# Nanobody variants against a ketosteroid isomerase homolog

The starting design is a 124-residue nanobody (VHH) that sits with all three CDR loops against a ketosteroid isomerase homolog from Actinomycetes. All structures and binding effects described here are computed predictions, not experimental findings.

Target sequence: MTPQQAADRLLAAFAAHDTAGYFACFAGDATFLFHTTPGLLRSRSDYEQLWYGWESDGFRVLSCTSSDQDMRVYGDTAIFTHSVRTIVFSDGAEQTLTERETIVFRHDGDQWLAVHEHLSGDPS

Starting design: QVQLQESGGGLVQAGGSLRLSCATSTHLFEYYAMAWFRQAPGKEREFVAVLHPPDDRTDYANSVKNRFTISRDNAKNTVYLQMNSLKPEDTAVYYCAAKLGPHSTKLERFFRNWGQGTQVTVSS

In silico complex, binder last:
Amino acid sequence: MTPQQAADRLLAAFAAHDTAGYFACFAGDATFLFHTTPGLLRSRSDYEQLWYGWESDGFRVLSCTSSDQDMRVYGDTAIFTHSVRTIVFSDGAEQTLTERETIVFRHDGDQWLAVHEHLSGDPS
Amino acid sequence: QVQLQESGGGLVQAGGSLRLSCATSTHLFEYYAMAWFRQAPGKEREFVAVLHPPDDRTDYANSVKNRFTISRDNAKNTVYLQMNSLKPEDTAVYYCAAKLGPHSTKLERFFRNWGQGTQVTVSS
């Protein structure tokens, strides 16, 4: 598996709202920094708990389009950056989000797992 | 689901003040939107105040603006409602409510976690 294949798998799972496939892309000790949540989420399990809560309130990812991708490999670490346009259903309505994202992957056996995600709003 | 426990209700004279508290049972407290609703005898439950992560934006029903203040203490997993300049029409059972989700709402149907309520009675 290449780092690019890992990124493609993560994005496809997210875009399809494949919850099991999406979280399988992350290491258990992954951390997350989202502009929509306070502070740092310190584990995959913490993010999973929030995500399941969102799902129970009707949250769904309807589409996700990635652009301006860059993948840089530094030994067993890869840094992926891209711009995303995401359409979600939340709070009874469709919402369009335009964001920039960094995902850090770690080589783990014969795969690459995400260990950190930083999601920020697009300044414009 | 998160458990919510209200306290601080009671009898107070018009023009007086009370502070309601709502303790929670989750280590993810700061990721919840927290709200107060109230129900007067013979009336529908109505929105009072909401506080949204990550920046703790607040919004209020017009009838309580500038008299009531919602706040939270993340170290104590507790949300508060400071009620000043109380009027007899503020007499109601006050409910604490919580939701996990990325967007603000005043609509009670999106809040999935509710306390049992605390009675506030304002005498003239």
């Amino acid at each position: 598996m290449t780092p690019q294949q890992a990124a493609d798998r993560l994005l496809a799972a997210f875009a399809a709202h494949d919850t099991a496939g999406y979280f399988a892309c992350f290491a258990g000790d992954a951390t997350f920094l989202f502009h929509t949540t306070p502070g740092l989420l310190r584990s995959r399990s913490d993010y999973e708990q929030l995500w399941y809560g969102w799902e129970s309130d009707g949250f769904r990812v309807l589409s996700c389009t990635s652009s301006d991708q860059d993948m840089r490999v530094y030994g067993d670490t890869a840094i992926f950056t891209h711009s995303v346009r995401t359409i979600v259903f939340s709070d009874g309505a469709e919402q369009t989000l335009t964001e920039r994202e960094t995902i850090v992957f770690r080589h783990d056996g014969d795969q690459w797992l995400a260990v950190h995600e930083h999601l920020s709003g697009d300044p414009s | 689901q998160v458990q919510l426990q209200e306290s601080g209700g009671g009898l107070v004279q018009a023009g007086g003040s009370l502070r309601l508290s709502c303790a929670t049972s989750t280590h993810l407290f700061e990721y919840y939107a927290m709200a107060w609703f109230r129900q007067a005898p013979g009336k529908e439950r109505e929105f009072v105040a909401v506080l949204h992560p990550p920046d703790d934006r607040t919004d209020y029903a017009n009838s309580v603006k500038n008299r009531f203040t919602i706040s939270r203490d993340n170290a104590k997993n507790t949300v508060y409602l400071q009620m000043n300049s109380l009027k007899p029409e503020d007499t109601a059972v006050y409910y604490c409510a919580a939701k996990l989700g990325p967007h603000s709402t005043k609509l009670e149907r999106f809040f999935r976690n509710w306390g049992q309520g605390t009675q506030v009675t304002v005498s003239s």

Numbering runs sequentially along each chain, without an antibody scheme. In CDR1, Leu28 touches target Gln49, Glu30 touches target Pro38, and Tyr31 lies across target Thr37, Pro38, Leu41 and Leu50. Pro54 of CDR2 rests on the target loop from Thr36 to Pro38. CDR3 spans the target helix bearing Gly53, Trp54 and Asp57 and the region around target Asp91.

## 1. H103Y

His103 in CDR3 lies against target Asp91 and Gln95. Is the H103Y mutant predicted to bind better than the starting design?

Result: Yes, it is predicted to bind better and becomes the working design. Tyr103 keeps the contact with target Gln95 and trades Asp91 for Ser90. Its larger ring may cover these strand residues more fully.

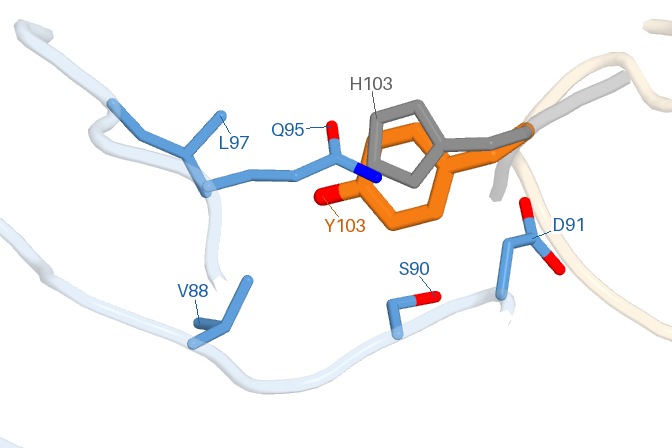
H103Y, with the old side chain in gray, the new one in orange, and target Val88, Ser90, Asp91, Gln95 and Leu97 in blue. Only one of the repeated predictions is pictured each time, with dashes for its possible hydrogen bonds; the text counts only contacts that most of the models share.

## 2. R112K

Arg112 in CDR3 forms a salt bridge with target Asp57. Does R112K gain or lose affinity compared with the working design?

Result: Neither; predicted affinity is about the same, and Arg112 stays. Lys112 only grazes target Asp57, which suggests that the bridge adds little or that a nearby positive charge is enough.

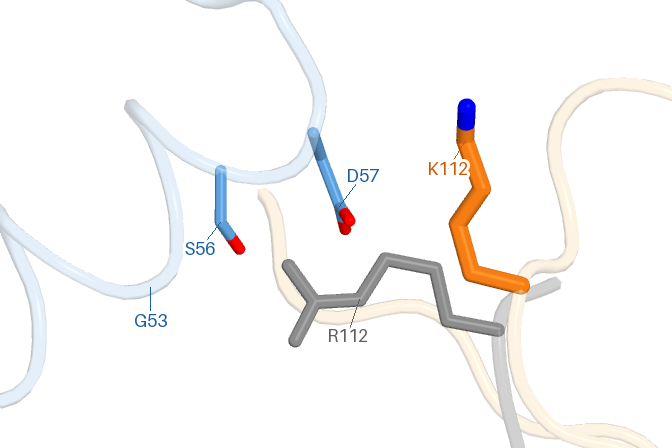
R112K beside target Gly53, Ser56 and Asp57.

## 3. P102T

Pro102 in CDR3 rests against target Thr36 and Trp54. Where does P102T stand relative to the working design?

Result: It falls far behind in predicted binding and is set aside. The mutant cannot be placed reliably on the target, so its contacts are unknown. A polar side chain that branches close to the backbone may be a poor partner for the target's tryptophan ring.

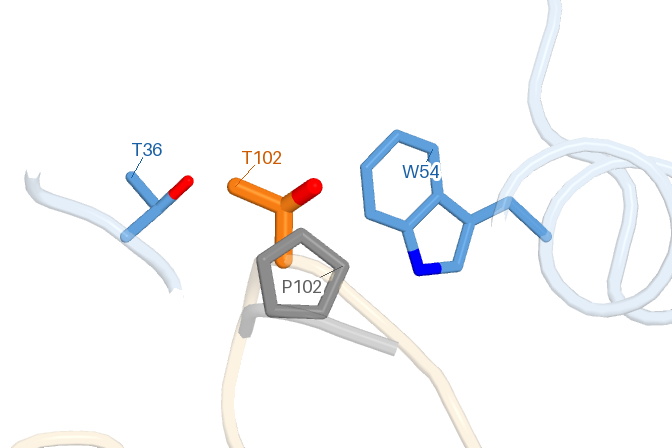
P102T with target Thr36 and Trp54.

## 4. K99Y

Lys99 in CDR3 makes a salt bridge to target Asp91. Would dropping K99Y from the panel mean missing a better predicted binder?

Result: No, computed binding declines sharply, and Lys99 stays. No dependable bound arrangement emerges. Tyrosine removes the charge that complements the aspartate and adds a bulky ring, and either change could be responsible.

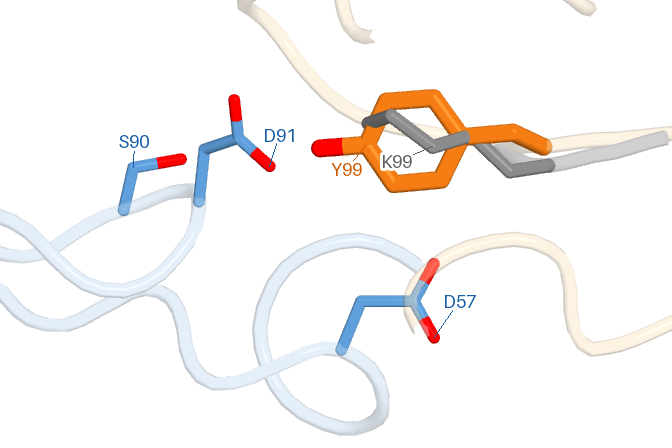
K99Y near target Asp57, Ser90 and Asp91.

## 5. Y103G

Tyr103 in CDR3 contacts target Ser90 and Gln95. How would you characterise the binding outcome of Y103G?

Result: Predicted binding is severely impaired, so Tyr103 is retained. How this mutant would sit is uncertain. Glycine removes the whole ring and loosens the backbone, probably costing both contact surface and loop order.

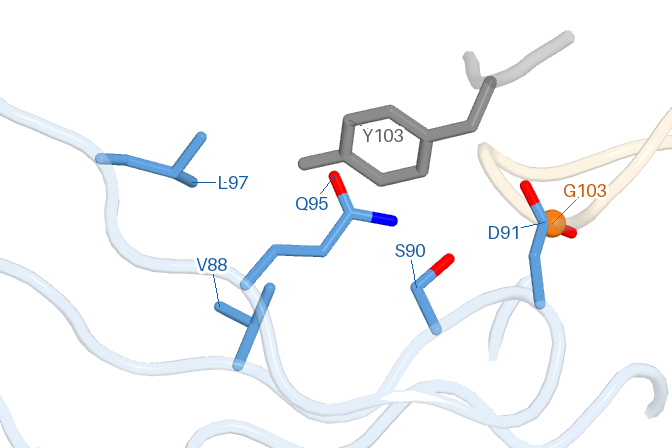
Y103G laid onto the earlier design's pose, with target Val88, Ser90, Asp91, Gln95 and Leu97.

## 6. P54H

The binder's Pro54, in CDR2, nestles against target Thr36, Thr37 and Pro38. How does P54H fare compared with the working design?

Result: It fares far worse in the prediction and is not kept. There is no trustworthy model of its contacts. Proline's compact ring and constrained backbone may match this target loop in a way that histidine cannot.

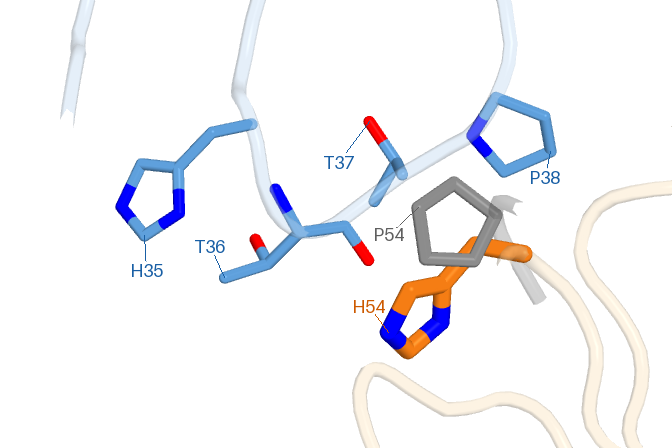
P54H beside target His35, Thr36, Thr37 and Pro38.

## 7. L100N

Leu100 in CDR3 leans on Leu50 and Gly53 of the target helix. Is the L100N mutant predicted to be the better binder?

Result: No, it is predicted to be worse, and Leu100 stays. Asn100 hydrogen-bonds to the backbone of target Leu50, touches target Gly53 and Trp54, and makes a backbone hydrogen bond with that tryptophan. Binder Leu28, Pro102 and Thr105 gain contacts with target Leu50, Phe59 and Asp91, respectively. These additions may fail to repay the cost of stripping water from an amide at a largely nonpolar site.

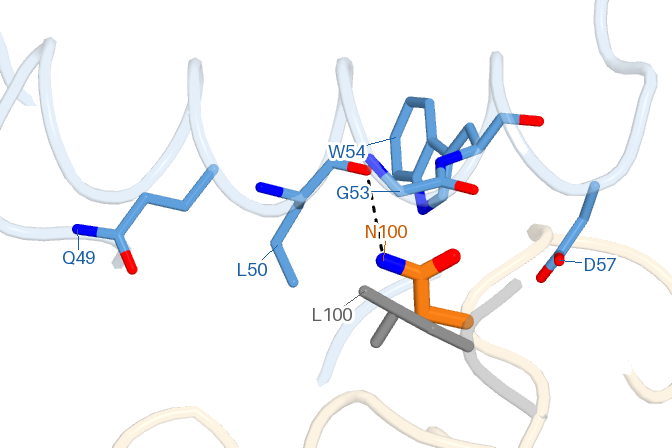
L100N with target Gln49, Leu50, Gly53, Trp54 and Asp57.

## 8. P54A

Pro54 of CDR2 contacts target Thr36, Thr37 and Pro38. Does P54A gain or lose affinity relative to the working design?

Result: It loses a great deal of predicted affinity, and proline is retained. The mutant has no convincing placement on the target. Since small alanine and larger histidine both do badly, proline's particular shape or rigidity is a likelier explanation than crowding alone.

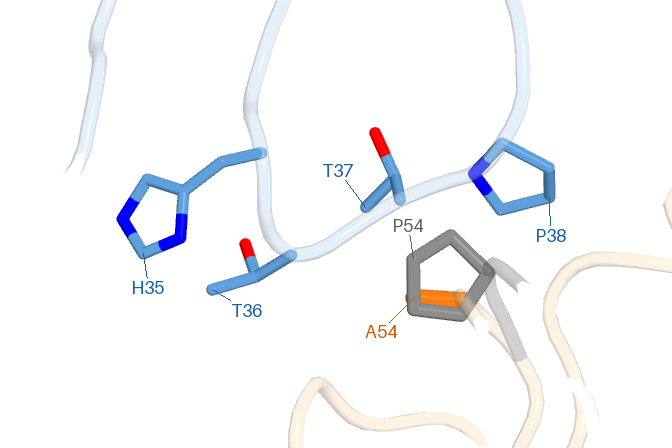
P54A beside target His35, Thr36, Thr37 and Pro38.

## 9. P102M

Pro102 of CDR3 touches target Thr36 and Trp54. Where does P102M stand against the working design?

Result: It is roughly level in predicted binding, so Pro102 stays. Met102 contacts target Phe59 instead. Taken with the threonine mutant, this suggests that the position can do without proline if the replacement offers another nonpolar contact.

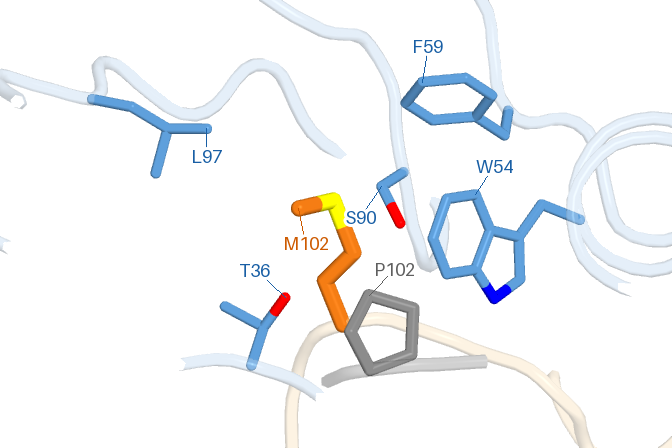
P102M with target Thr36, Trp54, Phe59, Ser90 and Leu97.

## 10. S104G

Ser104 in CDR3 only brushes target Asp91. Would leaving out S104G mean overlooking a better predicted binder?

Result: No, it is expected to bind about the same, and the working design is unchanged. Gly104 has equally slight contact with target Asp91, so the serine hydroxyl appears to contribute little.

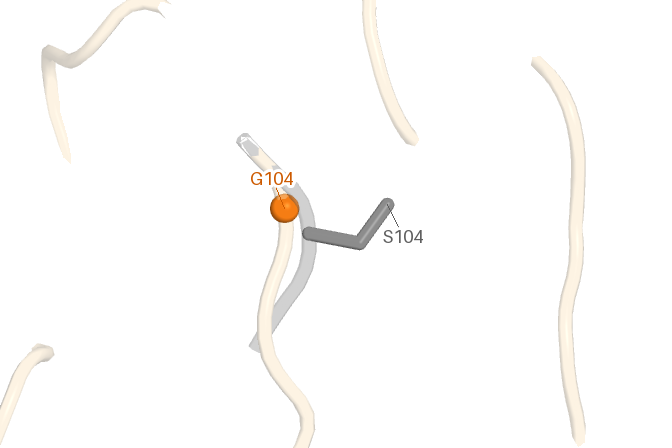
S104G, with no target residue close enough to be drawn.

## 11. F110G

Phe110 in CDR3 presses against Asp91 and Gly92 in a target loop. What is the binding outcome of F110G?

Result: Predicted binding is greatly improved, and F110G joins H103Y in the working design. Gly110 hardly reaches target Asp91, but other CDR3 contacts shift. Binder Pro102 gains contact with target Phe59 and a backbone hydrogen bond with target Ser90, while binder Tyr103 moves its packing from target Ser90 and Gln95 to Thr36.

The phenyl ring may have been an awkward neighbor for the charged aspartate, holding CDR3 out of a better fit. Glycine's flexibility could also help the loop settle.

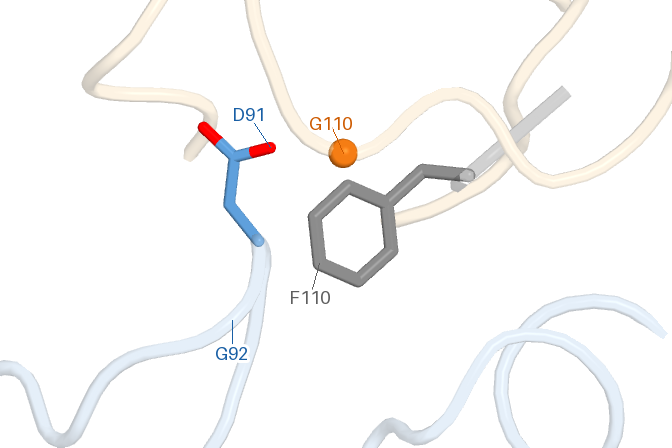
F110G beside target Asp91 and Gly92.

## 12. D55R/R109S

Asp55 in CDR2 has no lasting contact with the target, and Arg109 in CDR3 only skims target Asp91. How does D55R/R109S fare against the working design?

Result: It fares about equally in the prediction, and neither edit is carried forward. Arg55 finds no steady partner, Ser109 stays at the fringe of target Asp91, and binder Lys106 gains a contact with that aspartate. Both edited positions seem peripheral, although opposing effects could have cancelled.

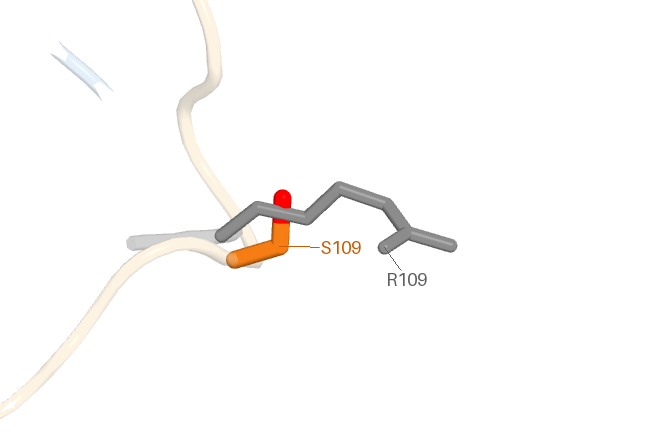
R109S, with no target residue near enough to be drawn.

## 13. K99R/L100V

In CDR3, Lys99 forms its salt bridge with target Asp91, while Leu100 touches target Leu50, Gly53 and Trp54 and makes a backbone hydrogen bond with target Asp57. Is K99R/L100V predicted to be the better binder?

Result: No, it is predicted to be far worse, and both edits are set aside. Arg99 loses the bridge and only grazes target Asp57 and Asp91. Val100 loses target Leu50 but keeps the other contacts. In CDR1, His27 gains a hydrogen bond to target Asp46, and Leu28 gains contacts with target Asp46 and Gln49. The lost bridge, valine's shorter reach or both could explain the decline.

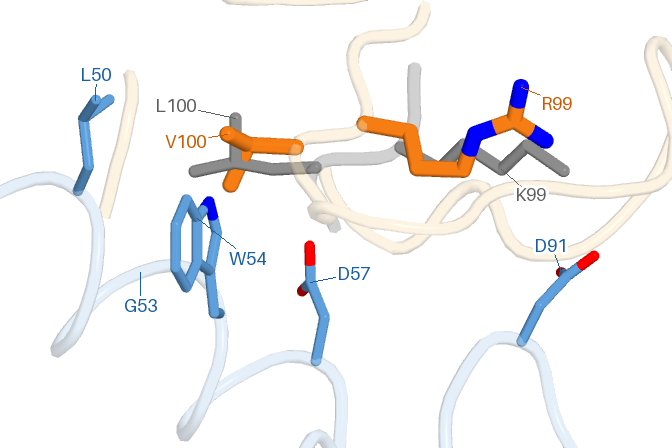
K99R/L100V with target Leu50, Gly53, Trp54, Asp57 and Asp91.

## 14. H27R/S104N

His27 in CDR1 hydrogen-bonds to target Gln49, and Ser104 in CDR3 makes marginal contact with target Asp91. Does H27R/S104N gain or lose affinity compared with the working design?

Result: It gains predicted affinity, and both edits enter the working design. Arg27 keeps the bond to target Gln49, and Asn104 settles against target Asp91. Binder Leu28 gains contact with target Gln49, and binder Lys106 hydrogen-bonds to the backbone of target Asp91. The backbone hydrogen bond with target Ser90 passes from binder Pro102 to Tyr103.

A closer polar fit around the aspartate may help, as may better seating of CDR1, but neither edit can be credited alone.

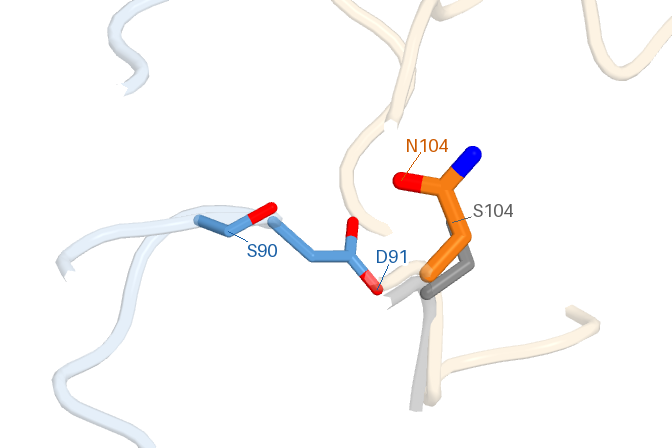
S104N beside target Ser90 and Asp91.

## 15. N104P

Asn104 in CDR3 lies against target Asp91. Where does N104P stand relative to the working design?

Result: It is far behind in predicted binding, so Asn104 stays. Pro104 scarcely meets target Asp91. Its neighbor Tyr103 gains packing against target Phe59, Val88 and Ser90 but loses its backbone hydrogen bonds with target Ser90 and Gln95. Binder Leu28 also loses contact with target Leu50. Proline restricts the backbone and lacks an amide hydrogen, so it probably disturbs the loop shape that supports those bonds.

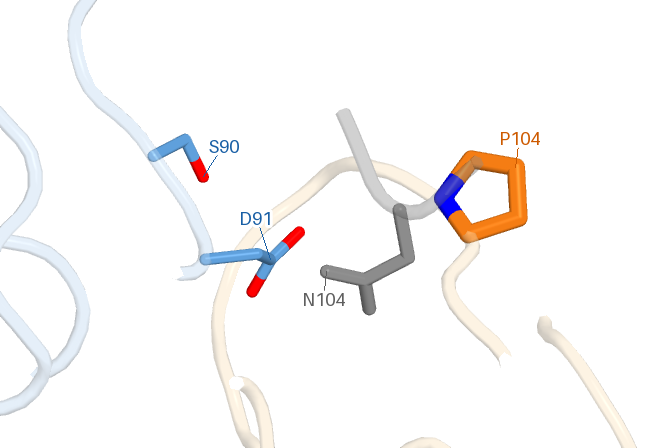
N104P beside target Ser90 and Asp91.

## 16. N113L

Asn113 in CDR3 has only a glancing contact with target Asp57. Would dropping N113L mean missing a better predicted binder?

Result: No, modelled binding is about the same, and Asn113 stays. Leu113 makes no consistent contact with the target, so its added nonpolar surface probably goes unused.

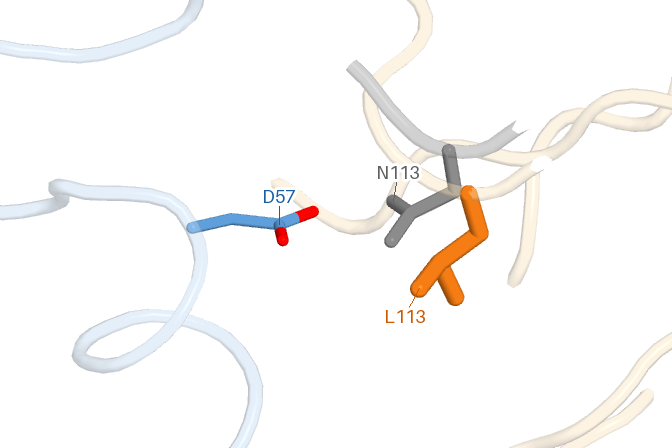
N113L near target Asp57.

## The final design

The best design overall carries H27R/H103Y/S104N/F110G. It is predicted to bind far better than the start, and its interface is modelled with confidence.

Final sequence: QVQLQESGGGLVQAGGSLRLSCATSTRLFEYYAMAWFRQAPGKEREFVAVLHPPDDRTDYANSVKNRFTISRDNAKNTVYLQMNSLKPEDTAVYYCAAKLGPYNTKLERGFRNWGQGTQVTVSS

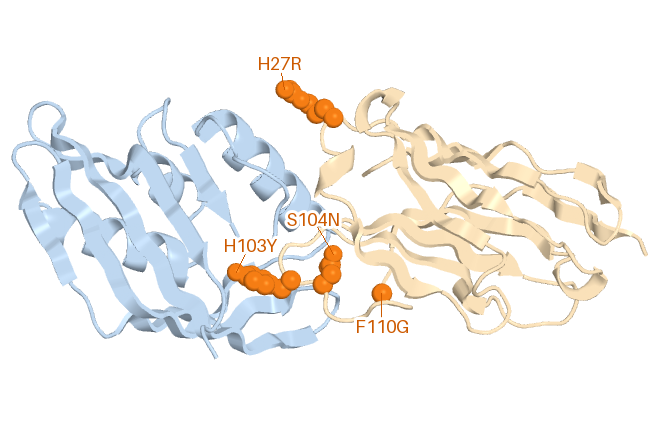
The whole final complex, with the target in pale blue, the binder in pale orange, and side chains that differ from the start as orange spheres.

## What this target wants from a binder

Around target Asp91, the predictions favor positive and polar partners. Binder Lys99 supplies the salt bridge, Asn104 packs alongside, and Thr105 and Lys106 add hydrogen bonds. Glycine is strongly favored over phenylalanine at binder position 110, apparently because it lets CDR3 settle. At binder position 103, tyrosine is favored over histidine and glycine. In the final model it touches target Thr36, Leu97 and Glu99, hydrogen-bonds to that glutamate, and makes backbone hydrogen bonds with target Ser90 and Gln95.

Near target Gly53, Trp54 and Phe59, the predictions favor nonpolar side chains: leucine at binder position 100 and proline or methionine at 102. The target loop from Thr36 to Pro38 is best served by proline at binder position 54. Binder Leu28, Glu30 and Tyr31 extend the interface, though no mutant tests them, and Arg27 bonds to target Gln49. Binder Arg112 pairs with target Asp57, but lysine does about as well there.

The predictions argue against histidine or alanine at binder position 54, tyrosine at 99, asparagine at 100, threonine at 102, glycine at 103, proline at 104, and the K99R/L100V pair. The edits at peripheral positions 55, 109 and 113 bring no clear predicted gain. New contacts alone are a poor guide, since several mutants add them and still lose predicted affinity.